# Tuning a nanobody against a Nocardia anti-sigma factor antagonist

A serine stands where a loop turns into a helix on the anti-sigma factor antagonist from Nocardia. Beside it lies a mostly helical patch of leucines with a polar rim, the site for this nanobody. All the structures and binding effects described here are computed by a predictive model, and none is measured.

Target sequence: MSGERVSPLLRTEQRTEGSAVVVTVAGEVDMNSAPELQSALDRALQGEPTAVVLDMTEVGFLGSAGLSVLLATSQSTATGGLRVVASPAVRRPIEVTALDALLPLFPTVADALAAPEQTTSA

Starting nanobody: QVQLQESGGGLVQAGGSLRLSCAASGYSSSDFPMGWYRQAPGKEREFVAAIFPDRMLYYADSVKGRFTISRDNAKNTVYLQMNSLKPEDTAVYYCAAIDLDSRDNPEYWGQGTQVTVSS

The two are predicted to dock like this:
């Protein structure tokens, strides 16, 4: 067997938490695996959840292709519709670009699942 | 090696327009994300707009509909067209390229160009 490249798998799993969907991702998100991440997010959004919580705490690398998937998904959902829980390797590229302005980062899955519109009463 | 040079800043009345340019050398502007950032006195630098290699464009909410980022690959230059300017847009504007595909994310910044919007 020659010509085959063995790469770390991007693992994705999802579960329903109330009206939200939690998508758990592990591995590395680069140009080769970014389509897999896109597919997982597309599937999570099909159920029209109130939010998708993307748990990336086990992600070891986020490249430009992966960040593009996150940004495009965030733009295609309502405000607060995509919530990201980042490992240090995910947080750094988002923070150095200051694109956390477009991608809400949460410290934990529990924080991301809490009612993010703690309402402002007039 | 990688060098970014901003130009096009200045003083403008509220409601006016400016076009910023960011000329890149030692680096093809179409290969990596390019962005515009701004820093007002006493504030942290904030994101304004970005253009990704897949031609996706992203804007901060405060500038959507008023600012347009674009790229001219023949000139290796990224632009920020700023319309309907407000005093709140007053800042030093920086162009940046950040290599998101390396693990250390090296950052390349221009020196900045001042934009001042008078009321």
């Amino acid at each position: 067997m020659s010509g085959e490249r063995v790469s770390p798998l991007l693992r994705t799993e999802q579960r329903t938490e109330g009206s939200a969907v939690v998508v758990t991702v592990a591995g590395e998100v680069d140009m080769n695996s970014a389509p897999e991440l896109q597919s997982a997010l597309d599937r999570a959004l099909q159920g029209e959840p109130t939010a998708v919580v993307l748990d990336m705490t086990e992600v070891g690398f986020l490249g430009s292709a992966g960040l593009s998937v996150l940004l495009a998904t965030s733009q295609s959902t309502a405000t607060g519709g995509l919530r990201v829980v980042a490992s240090p390797a995910v947080r750094r590229p988002i923070e150095v670009t200051a694109l956390d302005a477009l991608l809400p980062l949460f410290p934990t899955v529990a924080d991301a699942l809490a009612a993010p519109e703690q309402t402002t009463s007039a | 090696q990688v060098q970014l040079q901003e130009s096009g800043g200045g003083l403008v009345q509220a409601g006016g327009s400016l076009r910023l340019s960011c000329a890149a050398s030692g680096y093809s502007s179409s290969d990596f994300p390019m962005g515009w950032y701004r820093q007002a006195p006493g504030k942290e630098r904030e994101f304004v707009a970005a253009i990704f290699p897949d031609r996706m464009l992203y804007y901060a909410d405060s500038v959507k509909g008023r600012f347009t980022i674009s790229r001219d690959n023949a000139k290796n230059t990224v632009y920020l067209q700023m319309n309907s300017l407000k005093p709140e847009d007053t800042a030093v504007y920086y162009c940046a390229a950040i290599d998101l595909d390396s693990r250390d994310n090296p950052e390349y910044w221009g020196q900045g160009t001042q934009v001042t919007v008078s009321s």

Numbering runs sequentially along each chain, without an antibody scheme, and the serine is target S64. Each variant is made from the template, the best design so far.

Variant 1. The mutation is E to G at position 107 in CDR3, where the glutamate rests against target V96. By the model, binding is about as likely as before, and the template stays. Glycine makes no lasting contact, while binder N105 meets target P93, perhaps offsetting a small loss.

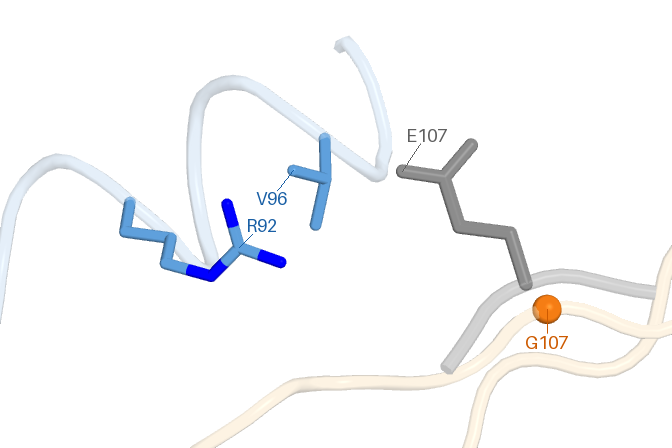
E to G at position 107 near target R92 and V96, with the old side chain gray, the new one orange and target residues blue. In every panel, a dashed line is a polar contact in that particular model; the text follows the consensus of the predictions, so the two can differ.

Variant 2. Three mutations come together: P to D at position 33 in CDR1, L to T at 57 in CDR2, and I to V at 98 in CDR3. The proline lies against target S64, the leucine grazes Q75, and the isoleucine covers V96 and T97. The model finds this variant more likely to bind, and it becomes the template. Binder D33 brushes target T97, V98 still leans on it, and T57 has no steady partner. Binder N105 gains target P93, while L100 leaves T97. No single mutation can take the credit.

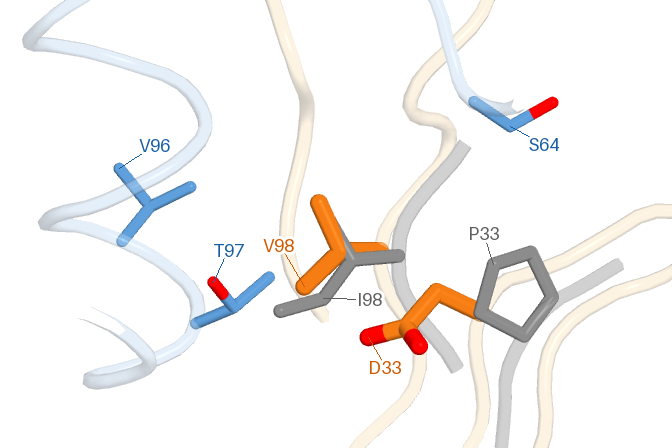
I to V at position 98 and P to D at 33, with target S64, V96 and T97.

Variant 3. N to D at position 105 changes a CDR3 residue that touches target R92 and P93 and has a backbone hydrogen bond with R92. Predicted binding becomes less likely, so the asparagine stays. The aspartate forms a salt bridge with R92 but loses P93, and among other shifts, binder D101 gives up a hydrogen bond to target S64 as D33 gains one. The contacts leave the cause unclear, but a new charge pair evidently guarantees nothing.

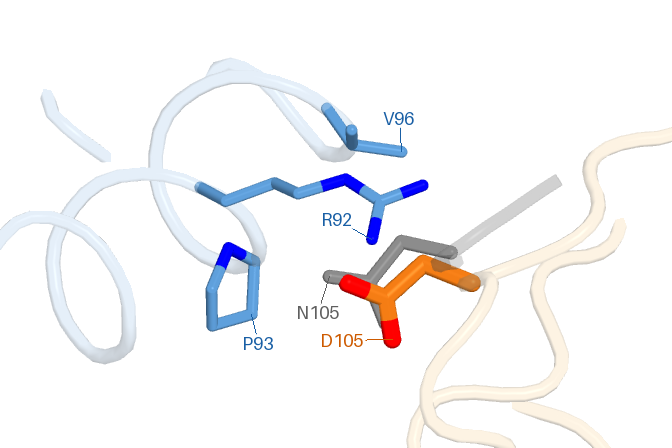
N to D at position 105, with target R92, P93 and V96.

Variant 4. L to V at position 100 shortens a CDR3 side chain nestled among target S64, L67 and P93. This variant is less likely to bind, by the model, and is set aside. Valine reaches only target G63 and S64, and binder D101 loses a hydrogen bond to S64. Leucine's extra length probably lets it bridge the nonpolar surfaces of L67 and P93.

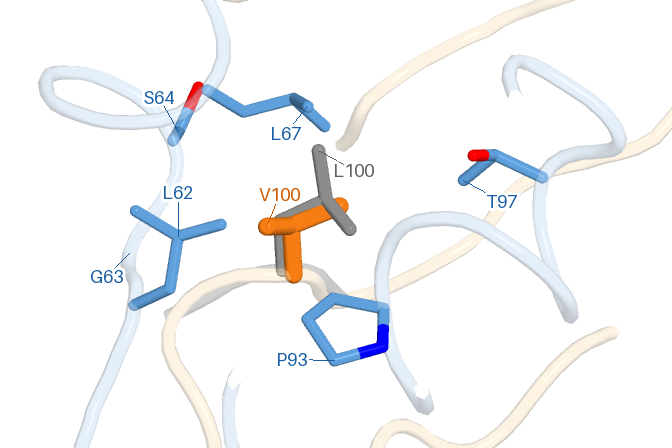
L to V at position 100, with target L62, G63, S64, L67, P93 and T97.

Variant 5. Y to F at position 58 removes a hydroxyl in CDR2, where the tyrosine lies on target L71 and hydrogen-bonds to the backbone of S68. The modelled chance of binding rises, making this the template. Phenylalanine keeps L71 and adds Q75; elsewhere, binder E107 meets target V96 and binder Y37 leaves target A98. Without a hydroxyl to satisfy, the ring may settle more comfortably on the helix.

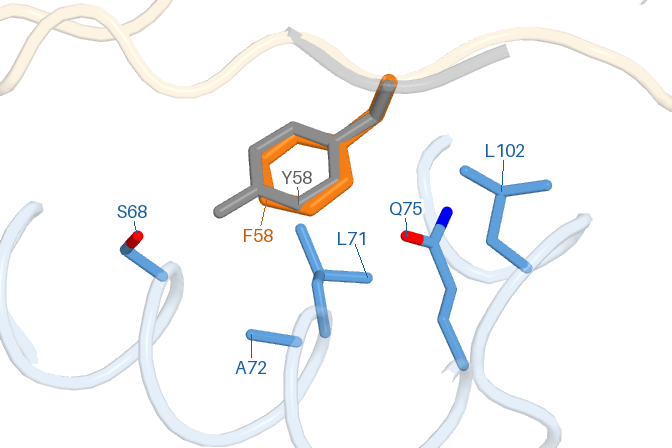
Y to F at position 58, with target S68, L71, A72, Q75 and L102.

Variant 6. D to L at position 33 replaces an aspartate that only skims target T97 and L99. The model rates binding more likely, and the leucine is carried forward. It skims the same residues, so the contacts do not explain the gain. One possibility is that a charge is costly so close to a nonpolar patch, where it is partly shielded from water.

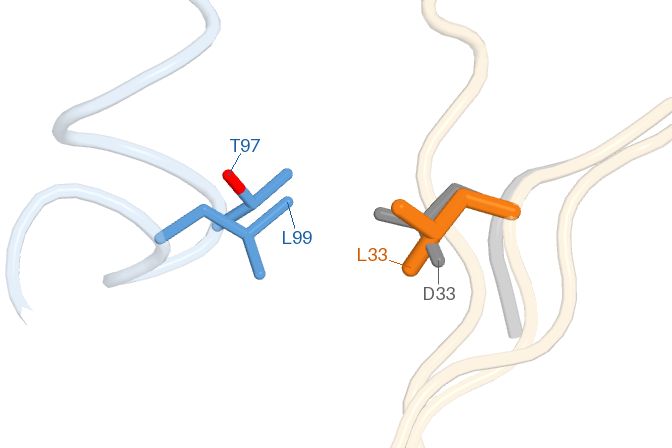
D to L at position 33, with target T97 and L99.

Variant 7. This combines F to E at position 52 and Y to G at 59, both in CDR2, with D to S at 104 in CDR3. The phenylalanine spans target S64, L67, S68, L71 and L99, the tyrosine grazes L102, and the aspartate has a backbone hydrogen bond with R92. The result is far less likely to bind, by the model, and is dropped. Binder E52 hydrogen-bonds to target S68 but abandons the leucines, while G59 and S104 only brush target L102 and R92. Trading a ring for a charge beside leucines is the likeliest cause, though it is not tested alone.

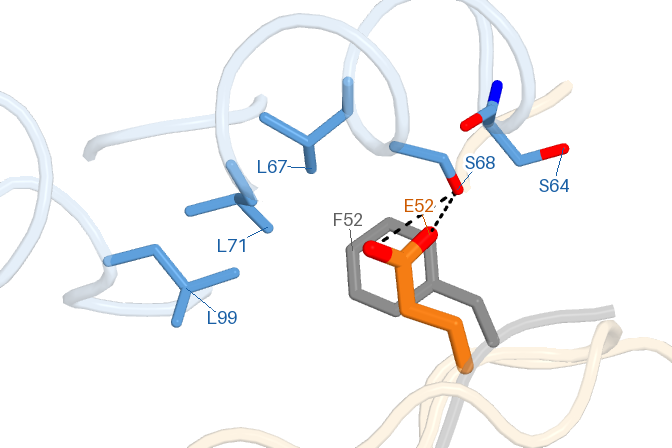
F to E at position 52, with target S64, L67, S68, L71 and L99.

Variant 8. F to N at position 58 puts a small amide in place of the ring lying across target L71, A72 and Q75. The computed likelihood of binding falls sharply, and the template holds. Asparagine touches target L102 instead, binder M56 moves against target S68 and L71, and binder F52 loses target S64. Apparently this rearrangement cannot replace a broad aromatic face.

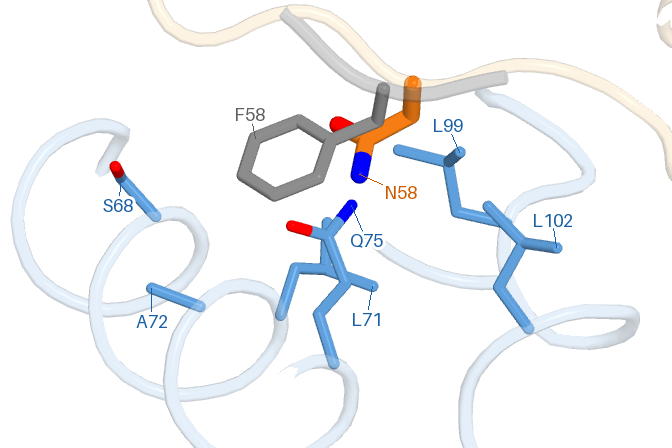
F to N at position 58, with target S68, L71, A72, Q75, L99 and L102.

Variant 9. M to S at position 56 trims a CDR2 residue in faint contact with target S68 and A72. The model sees little difference, so methionine remains. Serine gains a hydrogen bond to S68, which may be worth no more than the bonds to water it replaces.

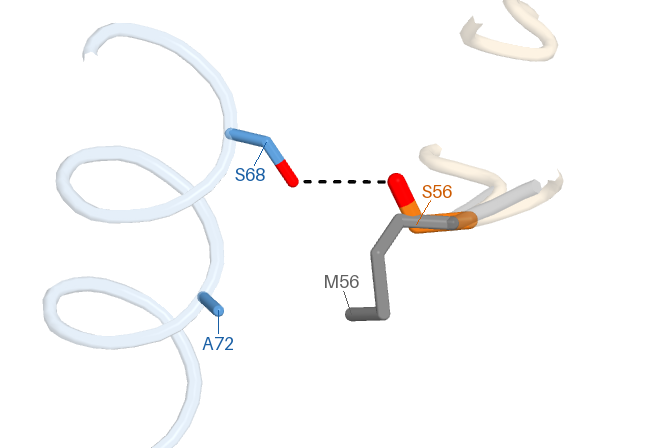
M to S at position 56, with target S68 and A72.

Variant 10. D to S at position 31 removes a CDR1 charge that has no stable target contact. Binding is predicted to be about equally likely, and the template is unchanged. Serine also finds no partner, suggesting that this position lies outside the interface.

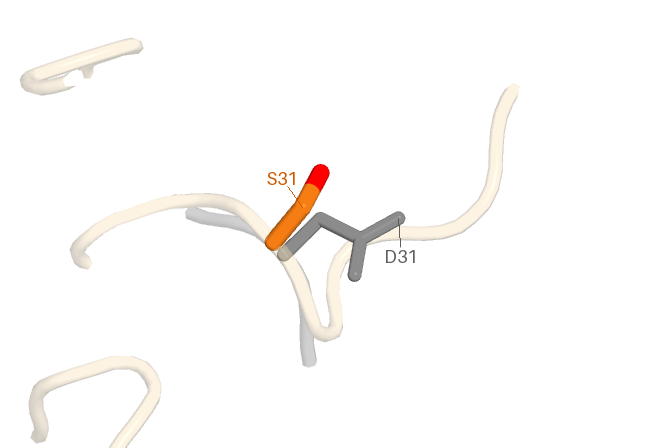
D to S at position 31, with no target residue close enough to draw.

Variant 11. Y to R at position 59 swaps the ring that grazes target L102 for a positive charge. By the model, the odds of binding hold roughly level, and the tyrosine is kept. Arginine touches L102 just as lightly, so its chemistry probably matters little here.

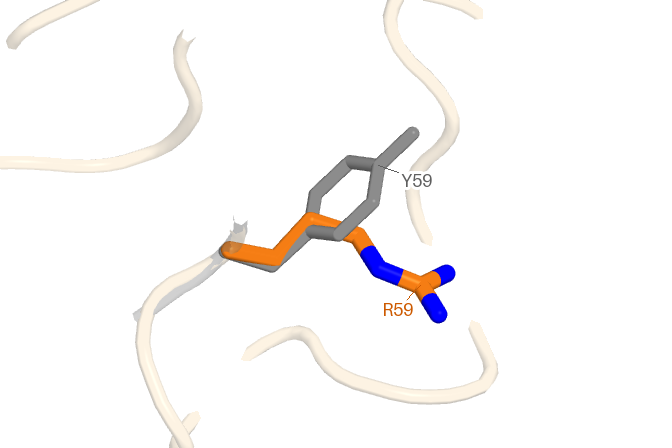
Y to R at position 59, with no target residue near enough to show.

Variant 12. The mutations are L to Q at position 33, F to T at 52 and D to T at 104. In the template, the leucine skims target T97 and L99, the phenylalanine covers the leucine patch, and the aspartate bonds through backbone with R92. The model judges this variant much less likely to bind, and it goes no further. Binder Q33 makes only glancing contacts and T104 keeps the backbone bond, but T52 merely brushes target S68, which also loses its hydrogen bond to binder D54. Suspicion again falls on the missing ring, although the other mutations may contribute.

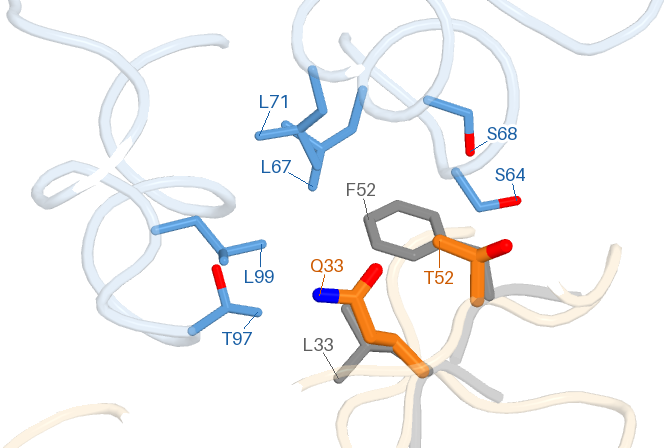
F to T at position 52 and L to Q at 33, with target S64, L67, S68, L71, T97 and L99.

Variant 13. L to W at position 33 comes with Y to I at 59 and D to Y at 104. The old residues respectively skim target T97 and L99, graze L102, and share a backbone bond with R92. Binding becomes far less likely in the model, so the template stands. Binder W33 presses on target T97, I59 loses contact, and Y104 keeps its bond with target R92, which binder N105 now engages too. The contacts do not account for the drop, though the added bulk might strain the fit.

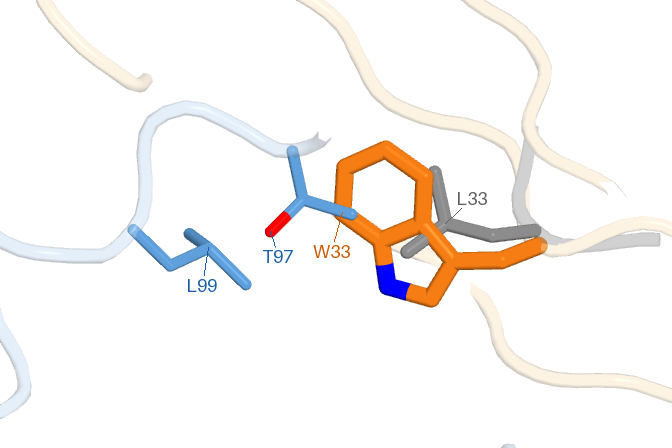
L to W at position 33, with target T97 and L99.

Variant 14. CDR3 takes D to F at position 101, D to T at 104 and E to A at 107. Binder D101 hydrogen-bonds to the side chain and backbone of target S64, while D104 bonds with R92 and E107 rests on V96. The variant is about as likely to bind, by the model, and is not adopted. Binder F101 lies against S64, and T104 and A107 keep only faint contacts. New backbone hydrogen bonds, from binder L100 to target S64 and binder R103 to target R92, may compensate.

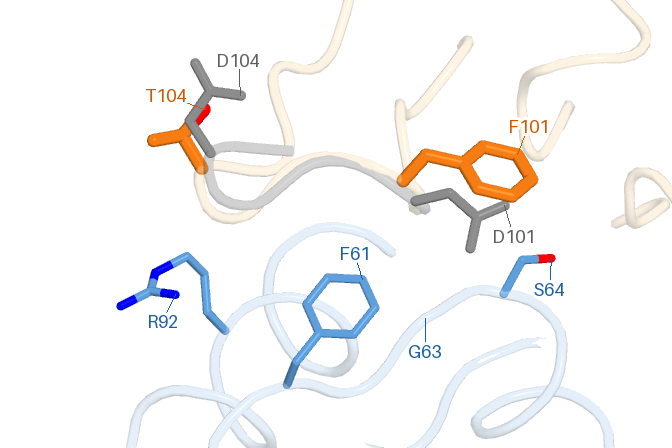
D to F at position 101 and D to T at 104, with target F61, G63, S64 and R92.

Variant 15. L to V at position 33 shrinks the side chain skimming target T97 and L99. The predicted chance of binding scarcely moves, and leucine stays. Valine brushes target S64 and T97, and binder L100 now also reaches T97. A modest nonpolar side chain seems sufficient here.

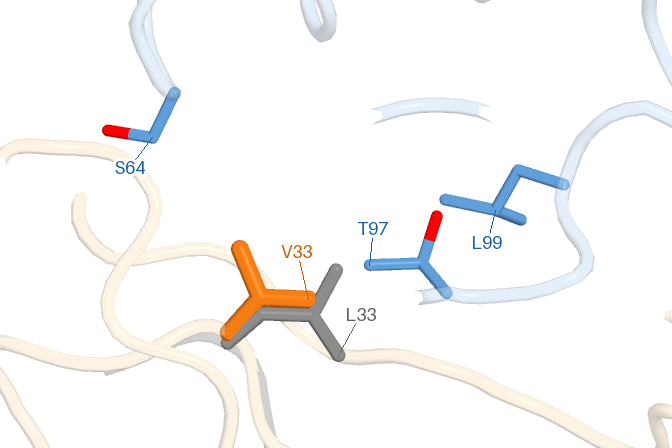
L to V at position 33, with target S64, T97 and L99.

The best design is variant 6, which the model finds far more likely to bind than the start, with a confidently predicted interface. It carries P to L at position 33, L to T at 57, Y to F at 58 and I to V at 98.

Final nanobody: QVQLQESGGGLVQAGGSLRLSCAASGYSSSDFLMGWYRQAPGKEREFVAAIFPDRMTFYADSVKGRFTISRDNAKNTVYLQMNSLKPEDTAVYYCAAVDLDSRDNPEYWGQGTQVTVSS

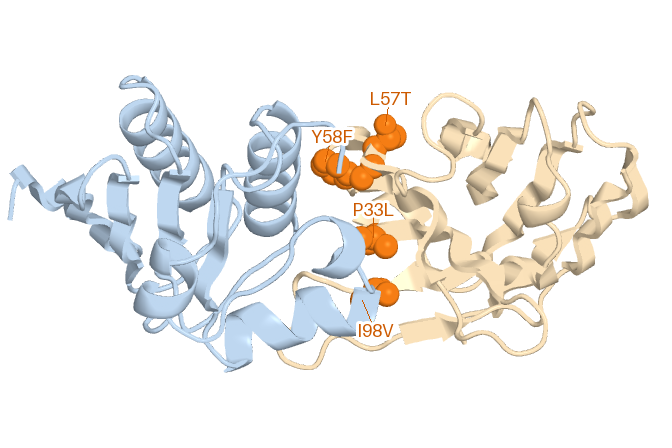
The final complex, with the target pale blue, the binder pale orange and the side chains that differ from the start as orange spheres.

For this target, the predictions favor nonpolar cover on the helices: phenylalanine at binder position 52 over target L67, L71 and L99, phenylalanine at 58 along L71, A72 and Q75, and leucine at 100 to reach L67 and P93. Leucine or valine suits position 33. Binder V98 sits on target V96 and T97, and framework residues Y37 and F47, never varied, rest on target T97 and on L99 and L102 respectively.

Polar contacts with target S64, S68 and R92 surround this core, and some appear interchangeable, while binder positions 31, 56, 59 and 107 tolerate the single mutations tried. The predictions disfavor aspartate at 33 or 105, valine at 100 and asparagine at 58. On the weaker evidence of combined mutations, they also argue against a small or charged residue at 52 and against pairing bulky rings at 33 and 104.